User: The target is a YkgJ family cysteine cluster protein from Eubacteriales, and the binder is a nanobody. Both chains are numbered sequentially.
Target sequence: MDHRDLLLDEDSEFKFHCHDGLDCFKKCCRDINICLTPYDVLRMKNFLGLSSGEFLEKYTLKVPVHHSGFSIVQIKMSEEDNLKCPFITPKGCQVYRERPWACRIAPVDMLGGGKYSFVFESSRCHGLNETKAQTIKEWVLDQGLEIYKEMEQGFSEIPKHLKLTVNRETDEEIIKLSFMACYDLDKFRNFLMNNPSLYEKMNLNEDISDRIKHDDVQLMKFGFKLLSLGPDRLKDLSTGGLN
Starting nanobody: EVQLLESGGGLVQAGDSLRLSCAASGRTKSIRQMGWFRQAPGKEREFVAAIREPDDYEYYADSVKGRFTISRDNAKNTVYLQMNSLKPEDTAIYYCAANEFSFHNPRLFHLLAQYWGQGTQVTVSS

Computed backbone of the complex, before any changes:
């Protein structure tokens, strides 16, 4: 059966089990475009013990989006090793427990509107020939995707908050702040720590300062809240000497 | 690089139909998602419809579901927007967008779309 033609919803059942006994094991981690959400980067950098800047430099390509000035962040596949994912080792994926959303949901992909499809044929992904059955809903819960979906919702509001349009220039410093708050999270932490009056201007409680130091998820959520003020207010805050 | 050229806009009466076209040229084999956004006077740009990999999955903004249909010419990187039962509220500049990546979330497509057309005006009079 050609799995790629099937349109699935949450209640659709499918058979799948990937394990190291399959002769295709680890072959799907090559020559693919894996876009990383802010939360993907957060999980992987912490697992690897890297700063966000170190992770972004070593493991990602930033694809500039000239229109918005933002960047798409994707995994940098190894050109020397036939575009192999840099996290694949002889023992498997070194970031398996903290793997990106796209890797967690495989062999399916989200289409939007509560629909899903397979991204591999069973002739290529032999896990699809296994007998373990589950629904899409069960799979999503089993793969721990709830927090990934929650954090994507915050990220997905950025265009609205910044009023991004084709026919209006967005302030370059606001775009840089937005990318920092989403992806270069350790740099964003340092920016906030060096600008404590920003908390006071935002009328935030004292507990936020402590969380910003020690909790990356709270820091990212604070970043989404900061950006929700909109470009005019962010400009006013930065013009007030927030170097 | 990829260039996008919209066509098919114009002035019509409420209840009429229009068909917009967006032709992609340049490095078109890398395109994995194409779609339409629109911007009415004094309003923010909003998502209308998209078609994406895998399998040319179509998805629509709630405001146009059942009235608009997006489609793609398999042999060319051209997408169409068939707009039926047009309303004055559909008056806007319609922009074609494309990306070498495929995003299920239309707000992420909005943020991260790499290529944009210059837009085509659609005006629906009452």
């Amino acid at each position: 059966m050609d799995h790629r033609d099937l349109l699935l919803d949450e209640d659709s059942e499918f058979k799948f089990h990937c394990h190291d006994g399959l002769d295709c094991f680890k072959k799907c981690c090559r020559d693919i475009n894996i876009c990383l959400t802010p939360y993907d980067v957060l999980r992987m950098k912490n697992f690897l013990g890297l700063s966000s800047g170190e992770f972004l430099e070593k493991y990602t390509l930033k694809v500039p989006v000239h229109h918005s000035g933002f960047s798409i962040v994707q995994i940098k596949m190894s050109e020397e090793d036939n575009l192999k994912c840099p996290f694949i080792t002889p023992k498997g994926c070194q970031v398996y427990r903290e793997r990106p959303w796209a890797c967690r949901i495989a062999p399916v992909d989200m289409l939007g509107g509560g629909k899903y499809s397979f991204v591999f044929e069973s002739s290529r992904c032999h896990g699809l020939n296994e007998t373990k059955a589950q629904t899409i809903k069960e799979w999503v819960l089993d793969q721990g995707l709830e927090i990934y979906k929650e954090m994507e919702q915050g990220f997905s509001e950025i265009p609205k908050h910044l009023k991004l349009t084709v026919n209006r220039e967005t302030d370059e410093e606001i775009i840089k702040l937005s990318f920092m708050a989403c992806y270069d999270l350790d740099k964003f932490r340092n920016f906030l720590m060096n600008n404590p009056s920003l908390y006071e201007k935002m009328n935030l409680n004292e507990d936020i300062s402590d969380r910003i130091k020690h909790d990356d998820v709270q820091l990212m959520k604070f970043g989404f809240k900061l950006l929700s003020l909109g470009p005019d207010r962010l400009k006013d805050l930065s013009t007030g000497g927030l170097n | 690089e990829v260039q996008l050229l919209e066509s098919g806009g114009g002035l019509v009466q409420a209840g009429d139909s229009l068909r917009l076209s967006c032709a992609a040229s340049g490095r078109t084999k890398s395109i994995r998602q194409m779609g339409w956004f629109r911007q009415a006077p004094g309003k923010e740009r909003e998502f209308v419809a998209a078609i994406r990999e895998p399998d040319d999955y179509e998805y629509y903004a709630d405001s146009v579901k059942g009235r608009f249909t997006i489609s793609r010419d398999n042999a060319k990187n051209t997408v169409y927007l068939q707009m039926n039962s047009l309303k004055p509220e559909d008056t806007a500049i319609y922009y074609c967008a494309a990306n070498e990546f495929s995003f299920h979330n239309p707000r992420l497509f909005h943020l991260l779309a790499q290529y944009w057309g210059q837009g085509t005006q659609v005006t629906v009079s009452s």

Expert: Every structure and outcome here is computed, not measured, so real binding could turn out differently.

User: Step 1 works on CDR3 of the starting design. After His104→Tyr + Asn105→Leu, how well is this binder predicted to bind?

Expert: Probably far less well than before, so the starting design remains the incumbent. Its His104 packs against the target's Trp101, Met110 and Leu111 and hydrogen-bonds to the target's Glu152, while Asn105 only grazes Glu152 and Ser156. With both swaps, the model finds no placement it trusts. Perhaps the larger tyrosine crowds a spot that suits histidine, but the two swaps are not separated.

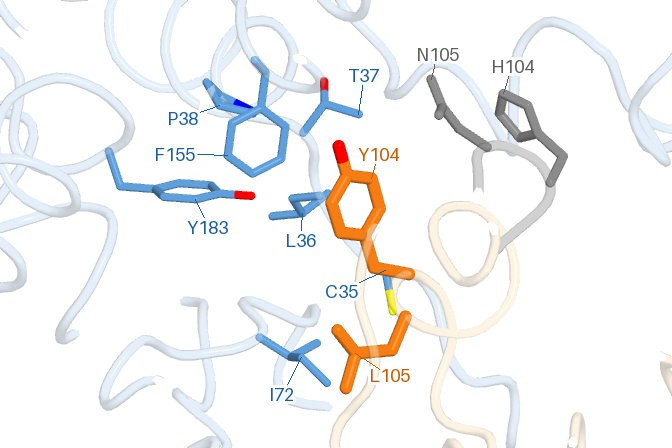
His104→Tyr + Asn105→Leu laid onto the earlier design's pose, with the old side chains gray, the new ones orange and target residues, including Ile72 and Phe155, blue. Dashes in these pictures mark polar contacts in a single prediction; the discussion ignores those that don't recur across predictions.

User: Step 2 spans CDR2 and CDR3. Determine whether predicted binding rises after Pro54→Phe + Asp55→Glu + Leu111→Phe + Gln114→Met.

Expert: No, it is predicted to fall sharply, and the incumbent stays. Before the swaps, the binder's Leu111 nestles among the target's Phe70, Phe155, Pro159 and Leu164, and its backbone hydrogen-bonds to Ser68. Pro54 touches the target's Leu111, Gln114 touches Ile72, and Asp55 sits near the target's Asp5, a like charge that glutamate would keep. The variant has no reliable pose. One possible reason is that a bulky, flat phenylalanine fits poorly where leucine was, though any of the four could be at fault.

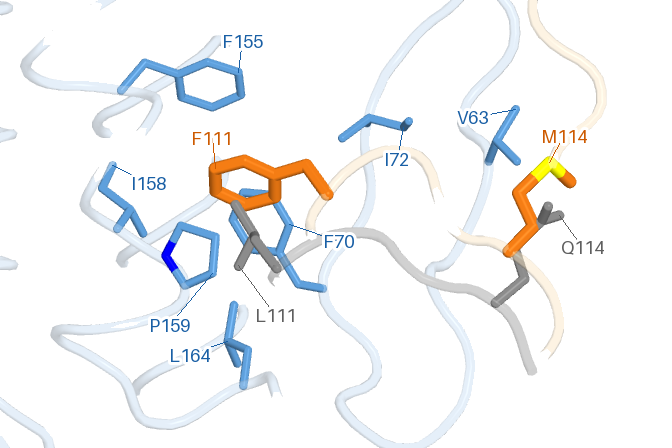
Leu111→Phe and Gln114→Met near the target's Phe70, Ile72, Phe155 and Pro159.

User: Step 3 returns to CDR3. Verdict on His104→Glu + Arg107→Lys + Leu108→Phe?

Expert: Detrimental by prediction, and heavily so; the incumbent is unchanged. His104 has the contacts described in step 1. Arg107 forms a salt bridge with the target's Glu157 and touches Ser156, while Leu108 packs against Glu152, Phe155 and Ser156. Lysine at 107 keeps the positive charge, but glutamate at 104 puts a negative charge near the target's own Glu152. That repulsion may contribute to the loss of a dependable pose, although the three swaps arrive together.

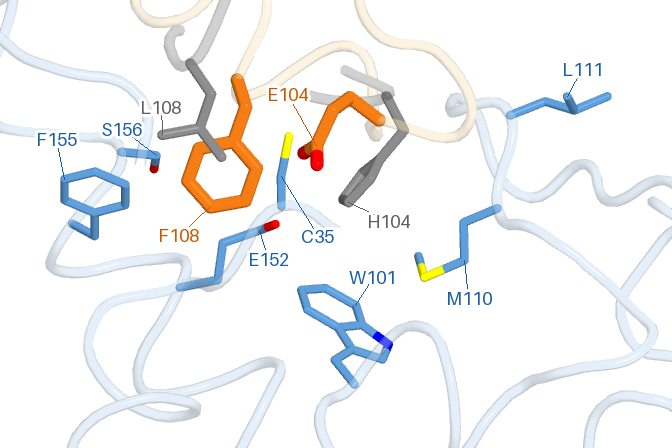
His104→Glu and Leu108→Phe laid onto the earlier design's pose, near the target's Trp101, Glu152 and Phe155.

User: Step 4: rate Pro54→Met + Tyr57→Arg + Leu108→Phe + Ala113→Gly as a modification to the binder's predicted binding.

Expert: Harmful, most likely, and by a wide margin, so nothing is carried forward. In the incumbent, Tyr57 in CDR2 packs against the target's Leu7, Leu111 and Lys115, and its side chain hydrogen-bonds to the backbone of Gly112. Ala113 in CDR3 makes only a light touch on Val65. The variant's position cannot be called. Arginine at 57 would bring a positive charge towards the target's Lys115, a plausible source of trouble, but the other swaps may share the blame.

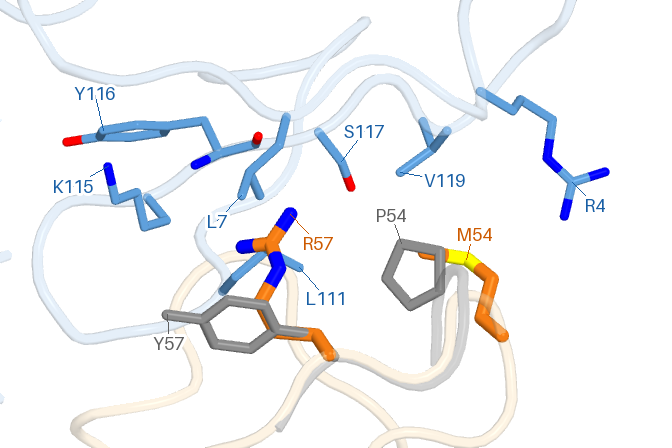
Tyr57→Arg and Pro54→Met laid onto the earlier design's pose, near the target's Leu7, Leu111 and Lys115.

User: Step 5 is mostly in CDR2. After Pro54→Phe + Asp55→Trp + Tyr57→Leu + Asn105→Phe, how well is the binder predicted to bind?

Expert: Probably much less well than before, and the incumbent holds. Tryptophan removes the like charge facing the target's Asp5, yet the model still cannot settle on a pose. Leucine at 57 could keep some greasy contact but has no polar group to hydrogen-bond with Gly112's backbone, which may matter here. The combination does not show which swap weighs most.

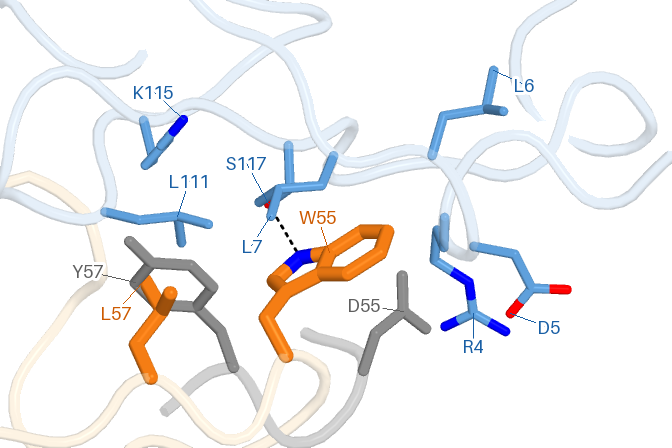
Tyr57→Leu and Asp55→Trp near the target's Asp5, Leu7, Leu111 and Lys115.

User: Step 6 changes one residue in each of two loops. Determine whether predicted binding rises after Arg52→Tyr + His110→Glu.

Expert: Yes, it is predicted to rise, and by a lot. Both swaps are carried forward in a new incumbent. In CDR2, Arg52 had a salt bridge with the target's Asp109 and hydrogen bonds to the backbone of Met110 and Leu111; Tyr52 keeps only the packing on Leu111. In CDR3, His110 merely brushed Pro159 and Leu164, whereas Glu110 forms a salt bridge with the target's Lys163. That pairing of opposite charges may drive the gain. The contacts do not explain how losing Arg52's bonds is tolerated, and the two swaps are not tested apart.

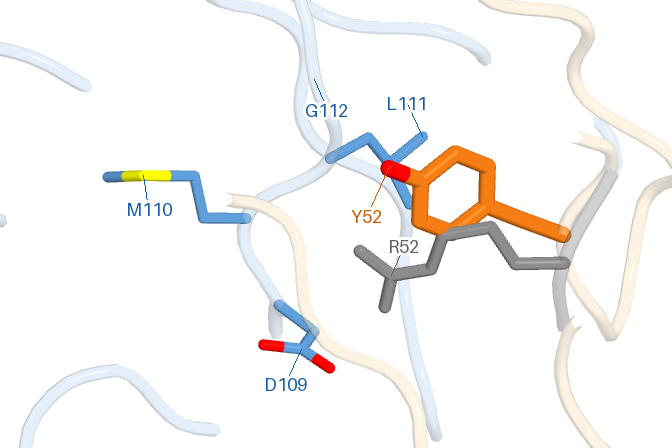
Arg52→Tyr near the target's Asp109, Met110, Leu111 and Gly112.

User: Step 7 builds on that incumbent. Verdict on Ser102→His + Arg107→Pro?

Expert: Detrimental, strongly so by prediction, and the incumbent stays. Ser102 had no steady contact; His102 now packs on the target's Ile32 and Asn33 and hydrogen-bonds with Asn33. Pro107 touches Gly112, whereas Arg107 had reached Ser156, Glu157, Pro159 and Lys160. The whole binder shifts, and Phe103 leaves Ile72. The new contacts may simply not repay those given up in the shift; neither swap can be blamed alone.

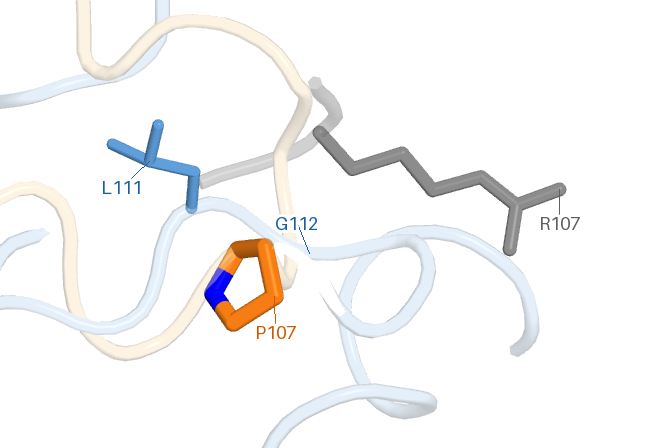
Arg107→Pro near the target's Leu111 and Gly112, with the old binder laid onto the new pose.

User: Step 8 is all in CDR3. Rate Phe101→Ile + His104→Gly + Leu108→Asp + Leu112→Val as a modification to the binder's predicted binding.

Expert: Harmful, most likely, and severely; the incumbent is kept. Phe101 packs against the target's Asn33, Cys35, Ile72 and Gln74, and Leu112 against Phe70 and Ile72. Aspartate at 108 would replace a greasy side chain with a negative one beside Phe155 and Glu152, which is a likely mismatch. No convincing pose emerges, and four simultaneous swaps leave the main culprit open.

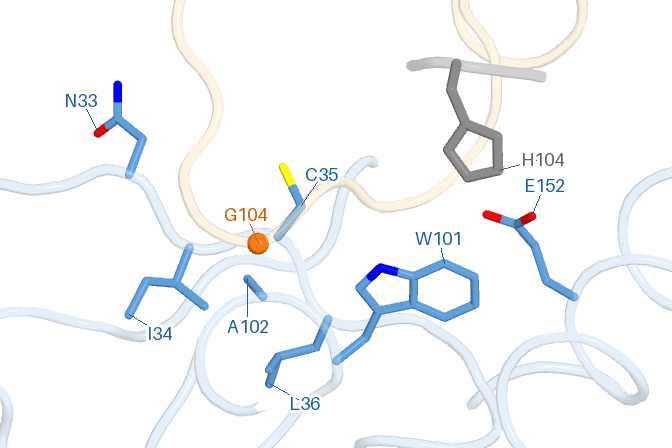
His104→Gly laid onto the earlier design's pose, near the target's Asn33, Trp101 and Glu152.

User: Step 9 keeps two of those swaps and adds one in CDR2. After Glu53→Arg + His104→Gly + Leu112→Val, how well is the binder predicted to bind?

Expert: Probably far less well than before, so the incumbent stands. Glu53 has no steady target contact to lose. His104 does: glycine has no side chain with which to cover the target's Trp101, Met110 and Leu111, and that gap may be costly. Valine at 112 is also a smaller greasy group than leucine. Again the model offers no firm pose, and the shares of the loss are unknown.

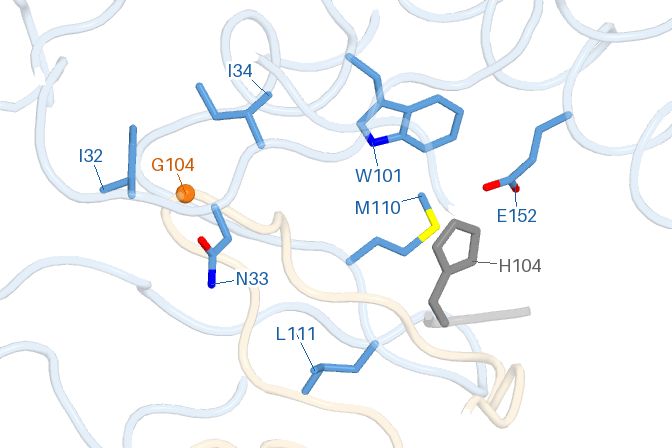
His104→Gly laid onto the earlier design's pose, near the target's Trp101, Met110, Leu111 and Glu152.

User: Step 10 touches CDR1 and CDR3. Determine whether predicted binding rises after Lys29→Ser + Asn99→Ser + Ser102→His + Phe103→Ile.

Expert: Yes, it is predicted to rise plainly, and all four swaps join the incumbent. Position 29 has no steady contact before or after, and Ser99 drops only a faint touch on Ile72. Ile103 gives up Phe103's packing on Ile72. His102, however, hydrogen-bonds to the target's Asp109 and packs on it and Leu111, while Tyr52 gains a hydrogen bond to Gly112's backbone. A polar histidine meeting an acidic residue may account for part of the gain, though no swap is isolated.

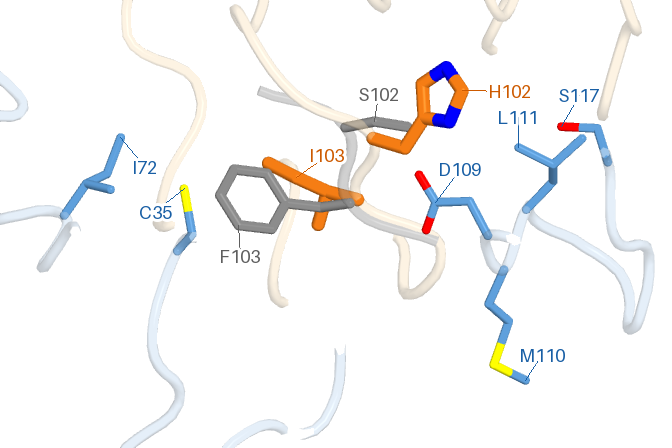
Ser102→His and Phe103→Ile near the target's Ile72, Asp109 and Leu111.

User: Step 11 makes two changes in CDR3. Verdict on Glu100→Thr + Gln114→Val?

Expert: Neutral by prediction, so the incumbent is retained and neither swap is carried forward. Glu100 had no steady contact, and Thr100 just grazes the target's Asn33. Gln114 packed on Ile72; Val114 lightly touches Val63, Val65 and Ile72. The contacts change little, which fits the flat result.

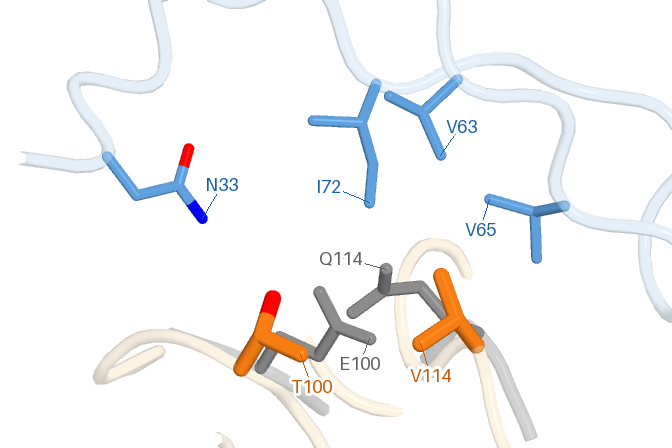
Gln114→Val and Glu100→Thr near the target's Asn33, Val63, Val65 and Ile72.

User: Step 12: rate Tyr57→Leu + Glu110→Gln + Leu111→Phe + Gln114→Lys as a modification to the binder's predicted binding.

Expert: Harmful, most likely, with a large drop, and the incumbent remains. Glutamine is close to glutamate in size but uncharged, so it cannot keep the salt bridge with the target's Lys163, one probable weakness. Tyr57 and Leu111 also lose their established side chains at the same time. The prediction gives no trustworthy pose, so the damage cannot be divided among the four.

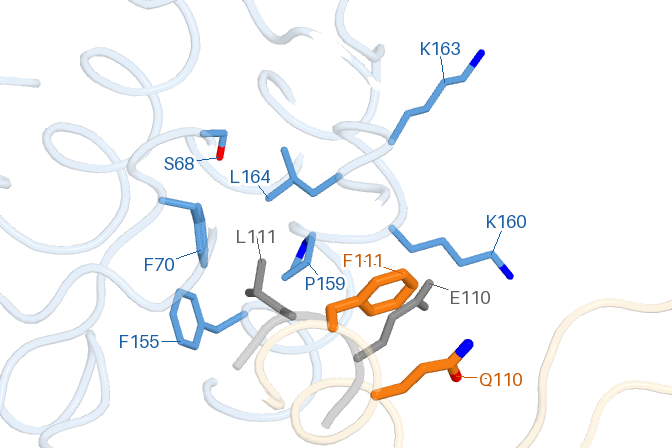
Leu111→Phe and Glu110→Gln near the target's Phe70, Phe155, Pro159 and Lys163.

User: Step 13 pairs a CDR2 swap with a CDR3 swap. After Pro54→Arg + His104→Gly, how well is the binder predicted to bind?

Expert: Probably less well than before, a plain loss, and the incumbent stays. This time the pose is readable. Pro54 had no steady contact, while Arg54 gains a salt bridge with the target's Asp109 and a hydrogen bond to Ser117. Gly104 only skims Leu111 and Gly112, losing histidine's contacts with Trp101, Met110 and Glu152. Tyr52 and His102 also lose some packing. The new charge pair apparently does not make up for the losses, among which the missing side chain at 104 may count heavily.

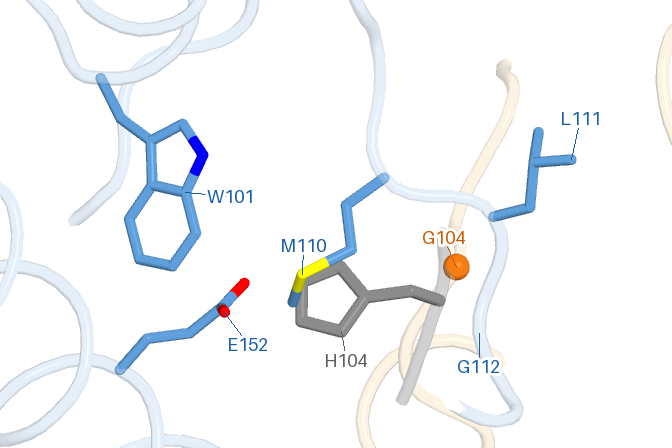
His104→Gly near the target's Trp101, Met110, Leu111 and Glu152.

User: Step 14 alters four contact residues. Determine whether predicted binding rises after Tyr52→Leu + His102→Leu + Glu110→Trp + Leu111→Tyr.

Expert: No, it is predicted to fall steeply, and the incumbent is untouched. Tyr52 hydrogen-bonds to Gly112's backbone, His102 to Asp109, and Glu110 pairs with Lys163. Their replacements cannot preserve the first two bonds or the charge pair, which probably hurts. Tyrosine at 111 also puts a larger, polar-tipped ring where leucine packed. The model reaches no clear pose, and the four effects cannot be told apart.

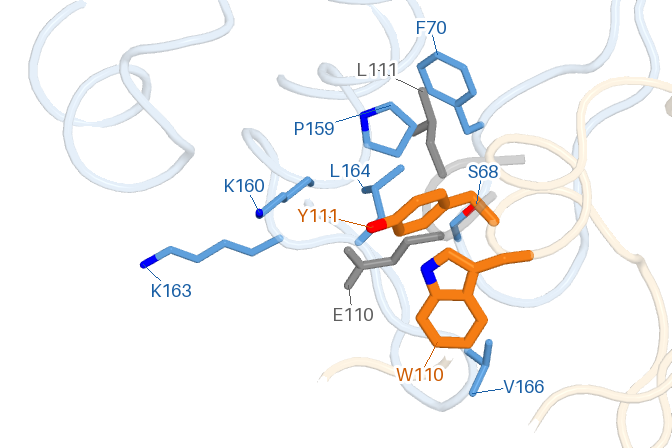
Leu111→Tyr and Glu110→Trp near the target's Phe70, Pro159, Lys160 and Lys163.

User: Step 15 again spans CDR2 and CDR3. Verdict on Tyr57→Trp + Asn105→Leu + Arg107→Pro?

Expert: Beneficial by prediction, a plain gain, and all three swaps are carried forward. Trp57 keeps tyrosine's contacts with the target's Leu7, Leu111 and Lys115 and the hydrogen bond to Gly112's backbone. Leu105 packs on Glu152, Gln153 and Ser156, where asparagine only grazed Ser156. Pro107 packs on Ser156, Pro159 and Lys160, giving up arginine's salt bridge with Glu157 but also its like charge near Lys160. His104 loses its hydrogen bond to Glu152 yet stays packed. Added nonpolar contact may outweigh the lost polar bonds, though the three swaps are not separated.

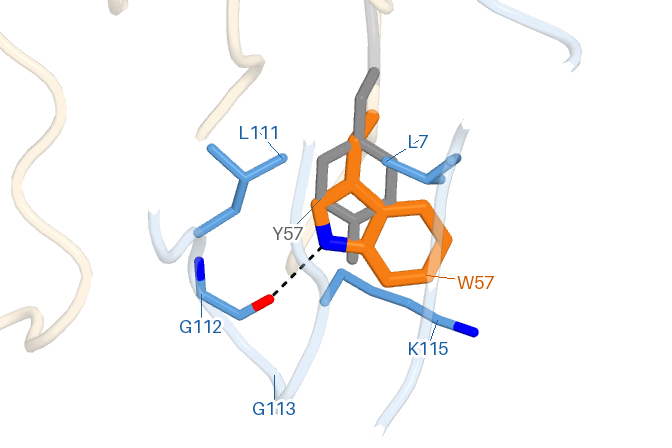
Tyr57→Trp near the target's Leu7, Leu111, Gly112 and Lys115.

User: Which design ends up best, and what does this target want from a binder?

Expert: The step 15 design is the overall best, predicted to bind far better than the starting one.
Final nanobody: EVQLLESGGGLVQAGDSLRLSCAASGRTSSIRQMGWFRQAPGKEREFVAAIYEPDDWEYYADSVKGRFTISRDNAKNTVYLQMNSLKPEDTAIYYCAASEFHIHLPPLFELLAQYWGQGTQVTVSS

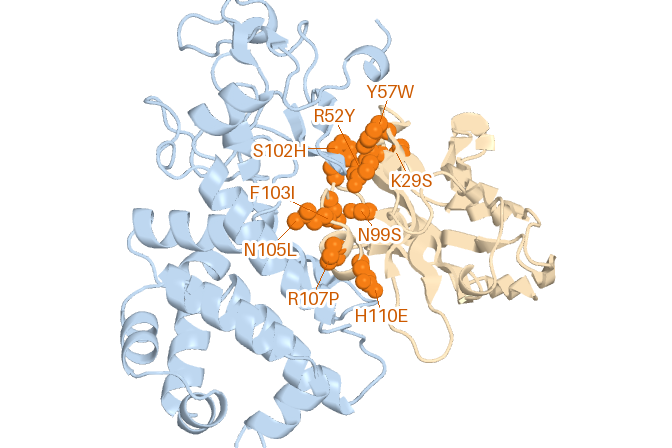
The whole final complex, with the target pale blue, the binder pale orange and the side chains that differ from the start shown as orange spheres.

Expert: The predictions favor a greasy CDR3 core with polar contacts around it. Leu108, Leu111 and Leu112 cover the target's Phe70, Ile72, Phe155 and Pro159, and Phe101 adds contact near Cys35 and Ile72. Keep leucine at 111: phenylalanine and tyrosine appear only in losing combinations. The same holds for phenylalanine or aspartate at 108.

At 104, histidine is favored over tyrosine, glutamate or glycine, mainly for its packing, since the best design lacks its hydrogen bond to Glu152. At 110, a negative side chain suits Lys163. At 57, a large aromatic that can also hydrogen-bond is favored; arginine and leucine fare badly in company. Tyr52 and His102 add polar contacts at Gly112 and Asp109.

Context matters. His102, Leu105 and Pro107 each appear in both a losing and a winning combination, so none is good or bad by itself. Position 114 looks tolerant of valine, and no swap tried at Pro54 came with a gain. Avoid placing negative charge near Glu152, positive charge near Lys115, or an uncharged side chain opposite Lys163. Because most swaps were tried together, these remain leanings, not proven rules.